User: The target is a DNA-binding protein from Actinomycetes, possibly shown as one domain only. I'm starting from an 87-residue minibinder.
Target sequence: MSTERASTPDTTRSRSRKSSPQPTLADIRKWPATVSVPKAASAIGCSKSHLHERIKRGDSPVKTIPLGTRHVVITADLVRLLSGAPSLGSEETQQAA
Starting binder: SEEEVVEKVADEAMEILKKIGKPKEIIKKLEEKESKASSLELRLAFKAAAIRLRVLFLIGIVPPEDIMKEKIKRYIKDYLEFVKENQ

Predicted starting complex, target first:
Amino acid sequence: MSTERASTPDTTRSRSRKSSPQPTLADIRKWPATVSVPKAASAIGCSKSHLHERIKRGDSPVKTIPLGTRHVVITADLVRLLSGAPSLGSEETQQAA
Amino acid sequence: SEEEVVEKVADEAMEILKKIGKPKEIIKKLEEKESKASSLELRLAFKAAAIRLRVLFLIGIVPPEDIMKEKIKRYIKDYLEFVKENQ
């Protein structure tokens, strides 16, 4: 009689949610055009609650779009933030070129 | 070696964090280290450290030092891999 139900699968889940399995830049580049706030928060390295607060204050480090009662994060801007691409040209006069 | 570079740059970033209390000055110091680095790998590693800290400072969360150092080291490795894929 095997009583081995669910004892092994649960251990791998806790490992994947800790600090180690933060997605890489290469992974994020392959994400859909928008991602959820929790998914974006894992990429940035903060809690989903923290990123939600920033978005509500208008102080989000990444561009978001409202989607009903929620927000989604624009993946391309997440890659820009995390790769250090120059968005510090705040005038962004070169984005039209 | 790559792991030696990662460890060295993470240690230097943590020392800068401990000595300098202002985020913008910390970032500027890391950018100075980047510009003075003797190898491409060191330069990219300092750049990655600056990016990681800039992001964390923007979101206003600074984890404990042990966790911070691990996050910096992991990010440097990921950044170096990312740059290789884009060449």
Every structure and every binding effect here comes from computation, not from the bench. The first trial makes three substitutions in the binder: Arg52 to Trp in the third helix, Ile61 to Leu in the loop after it, and Arg74 to Met in the fourth helix. In which direction does the set push binding?

Advisor: Downward, by prediction, so the starting design stays the incumbent. Neither version is placed on the target with any confidence, so contacts can't explain the drop. The set removes two positive charges, which may matter, but the three changes came together and none can be singled out.

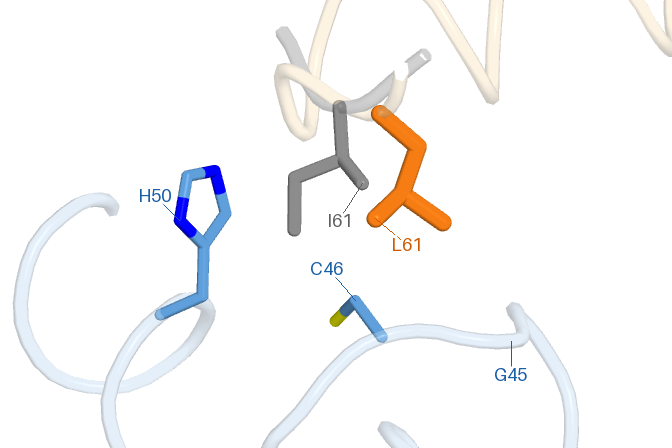
Close-up of binder Ile61 to Leu, old side chain gray and new one orange, with the target's Gly45, Cys46 and His50 in blue. In every panel, a dashed line is a polar contact in that particular model; some don't hold up in repeat predictions, and the text doesn't count them.

User: The next trial also combines three: Leu58 to Glu in the third helix, with Arg74 to His and Glu85 to Met in the fourth. Sort it into one of three bins: stronger binder, weaker binder, or no change.

Advisor: Weaker binder, according to the predictions, and the incumbent stands. Again there is no trustworthy placement before or after. Leu58 to Glu swaps a greasy side chain for a charged one, a plausible source of trouble, though the other two substitutions could be contributing just as much.

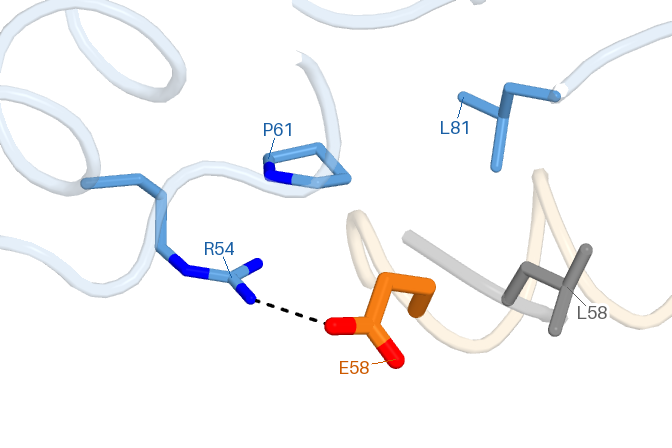
Close-up of binder Leu58 to Glu, with the target's Arg54, Pro61 and Leu81.

User: Now Ile61 to Val alone, in the loop between the third and fourth helices. Any binding penalty?

Advisor: None predicted, and no bonus either. The incumbent keeps its Ile61. Valine is only slightly smaller than isoleucine and just as greasy, which fits a result this flat. Without a dependable pose, the contacts themselves add nothing.

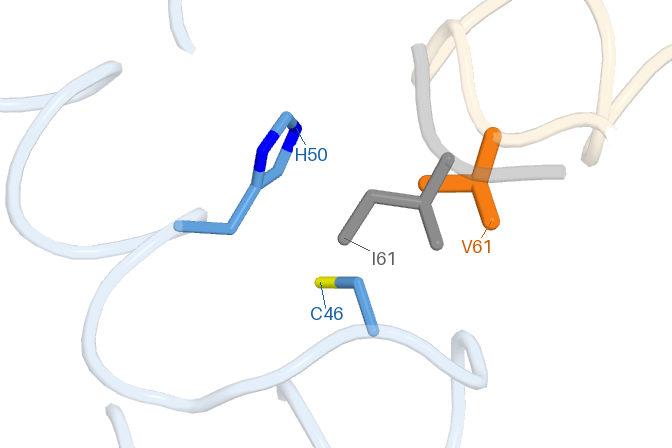
Close-up of binder Ile61 to Val, with the target's Cys46 and His50.

User: Then Asn86 to Gln, near the end of the fourth helix. In which direction does that push binding?

Advisor: Nowhere; the predicted binding stays put, and Asn86 remains in the incumbent. The variant's model does show Gln86 lightly touching the target's Arg29, but so slight a contact needn't change much. Both side chains carry the same amide group, and glutamine is just one carbon longer, so similar behavior is reasonable.

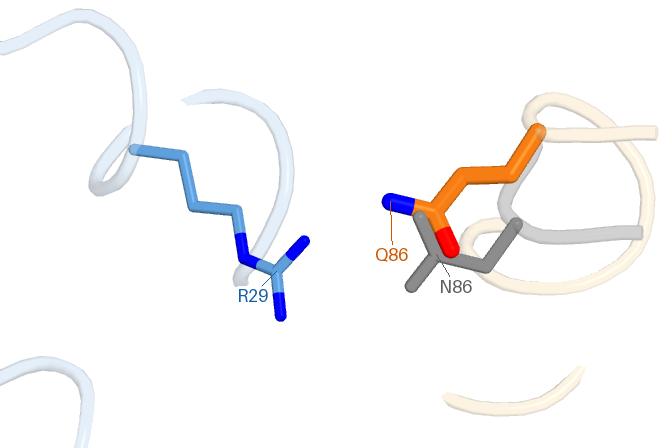
Close-up of binder Asn86 to Gln, with the target's Arg29.

User: Take Ile51 to Phe, in the third helix. Stronger binder, weaker binder, or no change?

Advisor: Weaker binder, the predictions say, so Ile51 stays. This substitution is made alone, so the loss belongs to it. Phenylalanine is bulkier and flat, and may not fit where isoleucine does. That is a guess from size, since neither model gives a reliable view of the contacts.

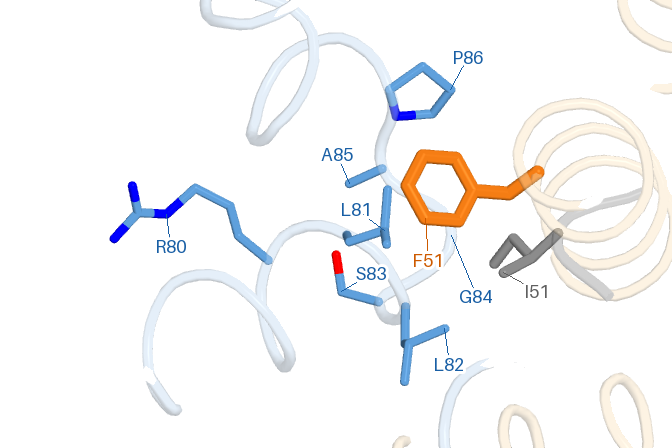
Close-up of binder Ile51 to Phe, with the target's Leu82, Ser83 and Gly84 among the residues drawn.

User: Next, a pair: Arg52 to Asn in the third helix and Phe82 to Leu in the fourth. Any binding penalty?

Advisor: Yes, a predicted penalty, and the incumbent is unchanged. One substitution removes a positive charge and the other an aromatic ring. Either loss could hurt, but this trial can't separate them, and the poses are too uncertain to help.

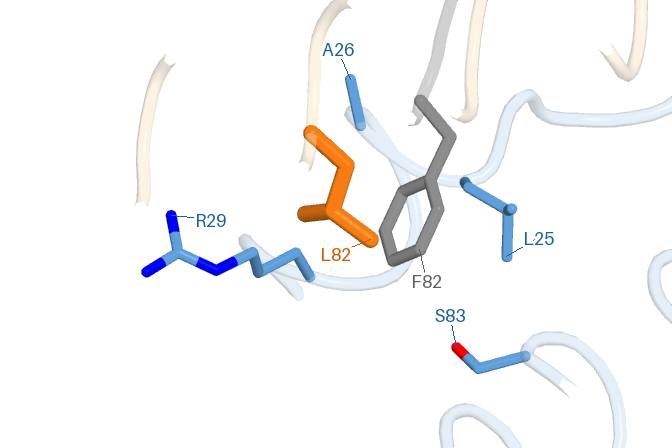
Close-up of binder Phe82 to Leu, with the target's Leu25, Ala26, Arg29 and Ser83.

User: What about Phe82 to Glu by itself? Which way does binding go?

Advisor: Downward again in the predictions, and Phe82 is kept. This time the position is isolated. Glutamate trades a large greasy ring for a negative charge, and the likeliest reading is that this site prefers the ring. The models don't show a dependable contact that would confirm it.

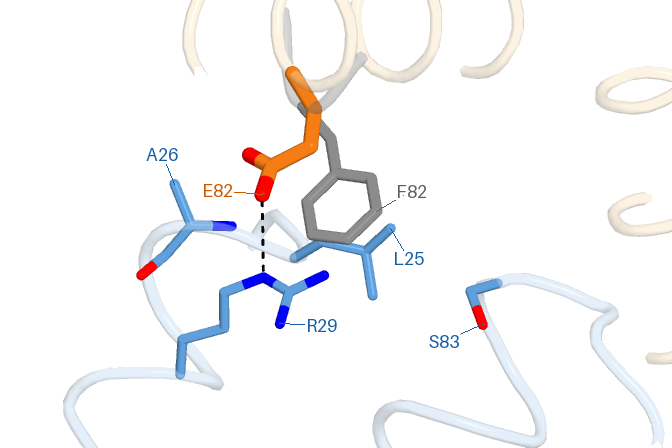
Close-up of binder Phe82 to Glu, with the target's Leu25, Ala26, Arg29 and Ser83.

User: Val55 to Ala, in the middle of the third helix. Which bin: stronger, weaker, or no change?

Advisor: Stronger binder, by a large predicted margin. The variant becomes the incumbent, and Ala55 is carried forward. The model now settles into a confident position on the target, with Ala55 resting against the target's Leu81. Alanine is the smaller side chain, so the probable benefit is room for the helix to sit close.

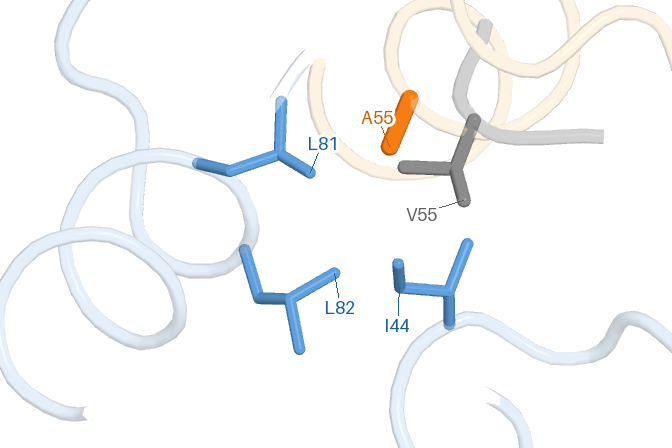
Close-up of binder Val55 to Ala, with the target's Ile44, Leu81 and Leu82.

User: On that background, Ile59 to Val, toward the end of the third helix. Any binding penalty?

Advisor: Yes, a large one by prediction, so the incumbent keeps Ile59. There, Ile59 packs against the target's Ile44, Cys46, His50, Arg54 and Pro61, and its backbone hydrogen-bonds to His50 and Arg54. With valine, the confident placement is gone. Valine offers slightly less greasy surface, but that small difference hardly accounts for so big a fall.

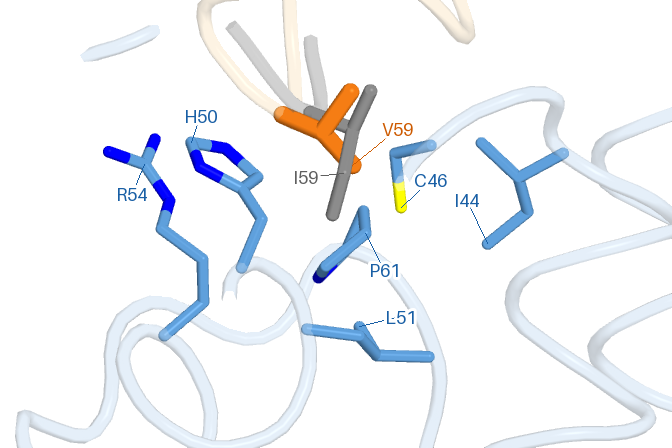
Close-up of binder Ile59 to Val, with the target's Ile44, Cys46, His50, Leu51, Arg54 and Pro61.

User: The same Ile59 to Val now comes with Val5 to Thr in the first helix and Leu40 to Glu in the third. In which direction does the trio push binding?

Advisor: Downward, and far, in the predictions; none of the three is carried forward. Val59 still packs on the target's Ile44, Cys46 and Pro61 and keeps both backbone hydrogen bonds, but loses its packing on His50 and Arg54. Residues 5 and 40 have no lasting target contact in either version. A charge at position 40 might disturb the binder itself, yet the blame can't be divided.

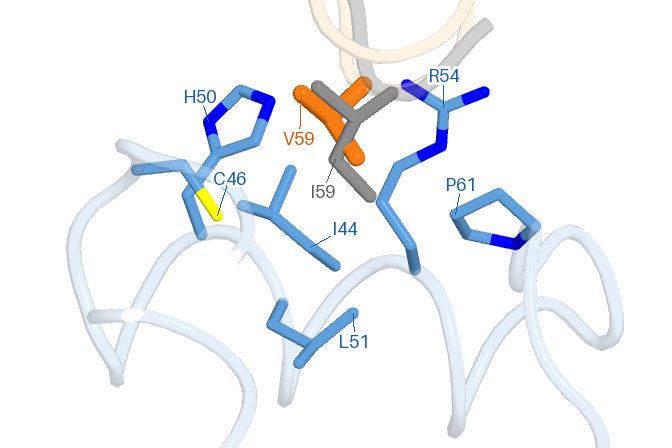
Close-up of binder Ile59 to Val, with the target's Ile44, Cys46, His50, Leu51, Arg54 and Pro61.

User: Glu85 to Ala, alone, in the fourth helix. Stronger, weaker, or no change?

Advisor: Weaker binder, with a large predicted loss, so Glu85 stays. In the incumbent it makes only a faint contact with the target's Ala26; with alanine, the confident pose disappears. Alanine removes both the charge and most of the side chain, but a contact that slight doesn't explain a drop of this size.

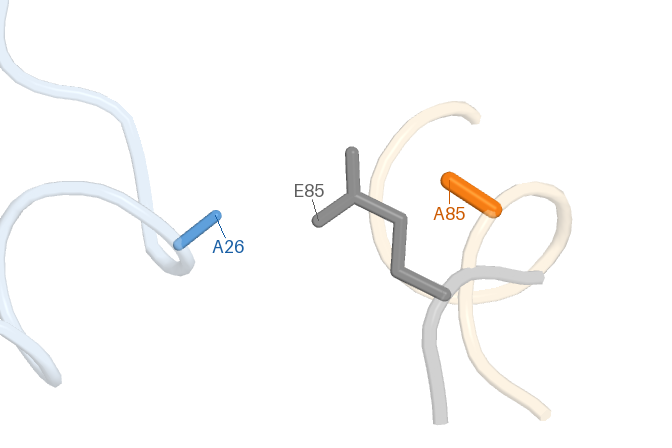
Close-up of binder Glu85 to Ala, with the target's Ala26.

User: Leu42 to Glu, early in the third helix. Any binding penalty?

Advisor: Yes, a heavy one in the predictions, and Leu42 is retained. Leu42 has no steady contact with the target, yet the variant loses its confident placement. The effect is therefore probably indirect: a charge replacing a greasy side chain may upset the binder's own packing.

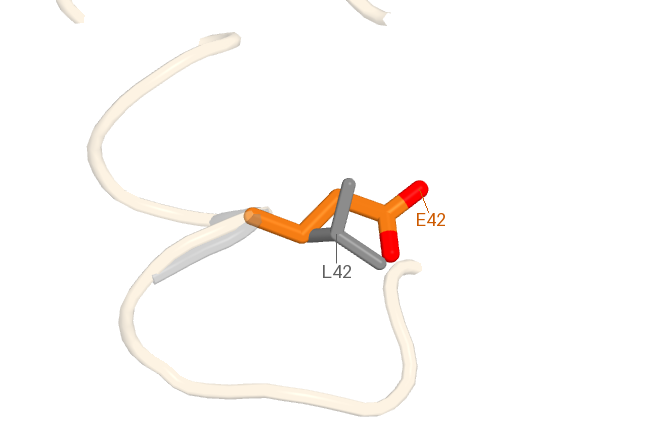
Close-up of binder Leu42 to Glu, the variant laid onto the earlier design's pose, with no target residue close enough to be drawn.

User: Next, Val5 to Thr returns, paired with Tyr75 to Trp in the fourth helix. Which way does binding move?

Advisor: Upward, the predictions say, and both substitutions enter the incumbent. Tyr75 only grazes the target's Gln22 and Ile44, whereas Trp75 hydrogen-bonds to Gln22. Elsewhere, binder Leu56 gains packing on the target's Ile44, while Leu58 loses a backbone hydrogen bond to Arg54. Thr5 still has no steady target contact, so Trp75, a larger aromatic that can hydrogen-bond, is the likelier contributor, though the pair was never split.

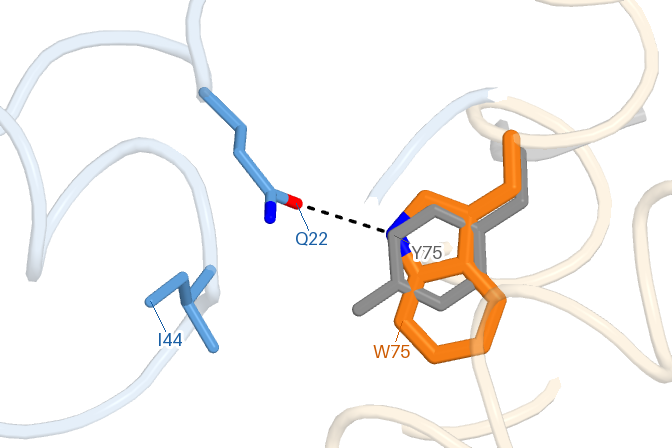
Close-up of binder Tyr75 to Trp, with the target's Gln22 and Ile44.

User: Another pair: Lys33 to Leu in the second helix and Tyr79 to Phe in the fourth. Into which of the three bins does it fall?

Advisor: Weaker binder, by a wide predicted margin, so both original residues stay. Tyr79 packs on the target's Ser83 in the incumbent, and Lys33 has no steady target contact. The variant has no confident pose. Phenylalanine lacks tyrosine's hydroxyl, and leucine lacks lysine's charge; either loss of polarity could matter, and the trial doesn't say which.

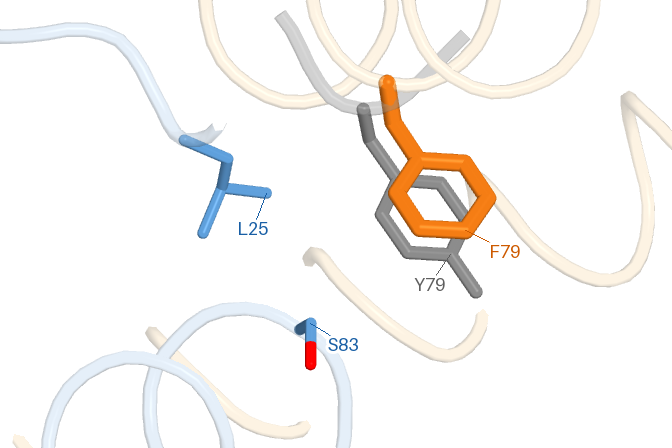
Close-up of binder Tyr79 to Phe, the variant laid onto the earlier design's pose, with the target's Leu25 and Ser83.

User: Now three at once: Glu31 to Arg in the second helix, Ala55 back to Val in the third, and Ile61 to Val in the loop. Any binding penalty?

Advisor: Yes, a large predicted penalty, and the incumbent holds. Val55 actually touches more, packing on the target's Leu82 as well as Leu81. But Val61 loses Cys46 and keeps only His50, Leu56 comes away from Ile44, and Asp78 loses both its packing on Leu25 and its hydrogen bond to that residue's backbone. Leu58 regains its backbone bond to Arg54. Arg31 makes no steady contact. The extra bulk at 55 may shift the helix, though the trial doesn't isolate it.

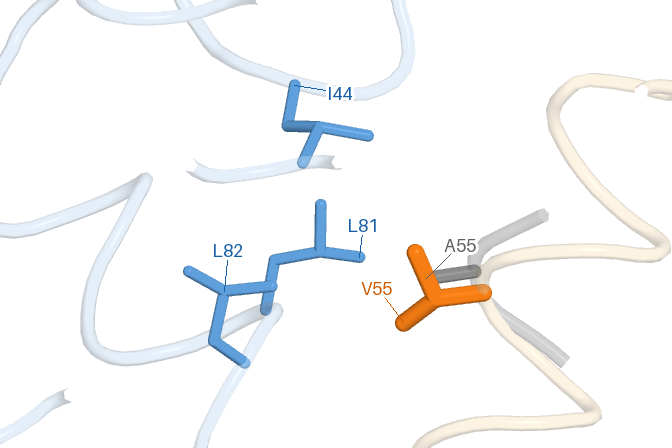
Close-up of binder Ala55 to Val, with the target's Ile44, Leu81 and Leu82.

User: Glu31 to Arg again, this time with Ile59 to Val and with Ile67 to Gly in a loop. In which direction does this set push binding?

Advisor: Upward, by prediction, and all three substitutions join the incumbent. Val59 keeps its packing on the target's Ile44, Cys46 and Pro61 but gives up His50 and the backbone hydrogen bonds to His50 and Arg54. Arg31 now brushes the target's Gln95 and Ala96, perhaps because arginine reaches farther than glutamate. Gly67 has no steady target contact. The contacts don't clearly explain the gain, and no single substitution earns it.

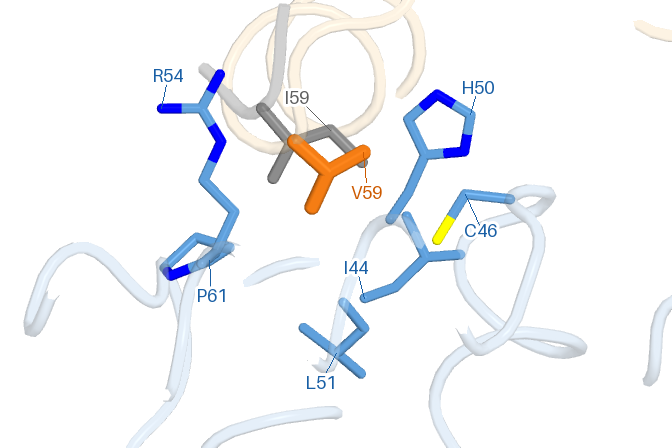
Close-up of binder Ile59 to Val, with the target's Ile44, Cys46, His50, Leu51, Arg54 and Pro61.

User: And Lys28 to Arg, in the second helix: stronger, weaker, or no change?

Advisor: No change predicted, so the incumbent keeps Lys28. Neither side chain makes a steady contact with the target, and both are long and positively charged, so a flat result is unsurprising.

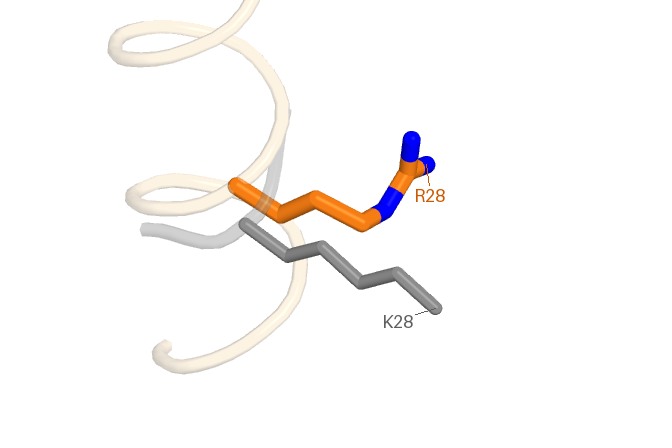
Close-up of binder Lys28 to Arg, with no target residue close enough to be drawn.

User: Where does that leave the design, and what does this target want from a binder?

Advisor: The best design is the incumbent with Thr5, Arg31, Ala55, Val59, Gly67 and Trp75, predicted to bind far better than the start.
Final binder: SEEETVEKVADEAMEILKKIGKPKEIIKKLREKESKASSLELRLAFKAAAIRLRALFLVGIVPPEDGMKEKIKRWIKDYLEFVKENQ

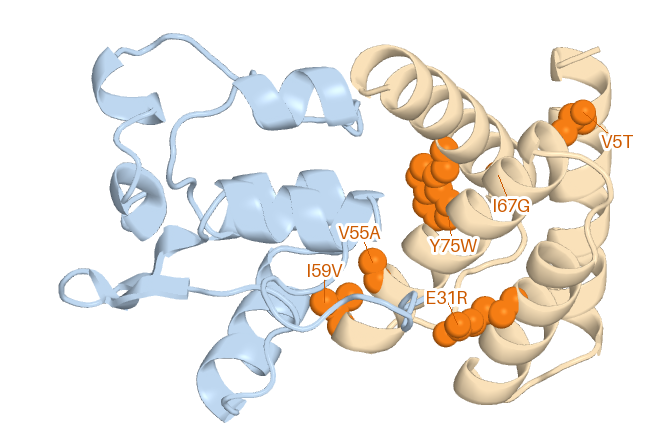
The whole final complex, target pale blue and binder pale orange, with the side chains that differ from the start as orange spheres.

The predictions favor a third helix that presents small and greasy side chains to the target. Position 55 has the clearest lesson: alanine helps greatly on its own, and the set that restores valine does badly. Ile51 packs on the target's Leu82, Ser83 and Gly84, and phenylalanine there is worse. Leu56, Leu58, residue 59 and Ile61 cover the target's Ile44, Gly45, Cys46, His50 and Pro61, so aliphatic side chains suit them. Position 59 depends on context: valine hurts alone but sits in a later set that gains. Arg52 is worth keeping, since its side chain hydrogen-bonds to the backbone of Ala43, and both sets that replace it lose.

The fourth helix needs aromatics with some polar partners. Phe82 packs on the target's Leu25, Arg29 and Ser83; glutamate fails there alone, and leucine fails as part of a pair. Trp75 hydrogen-bonds to Gln22, and Tyr79 packs on Ser83. Asp78, never varied, hydrogen-bonds to the backbone of Leu25, and Asn86 bonds to Arg29, though glutamine made no difference at 86 in the starting design.

What to avoid, on these predictions, is bulk at 51 and probably at 55, an acidic residue at 82, and the loss of Glu85, even though its contact looks minor. Positions away from the interface count too: a charge at 42 is costly without any steady target contact there. The earliest comparisons lacked a confident pose, so their lessons rest on outcomes more than on visible contacts.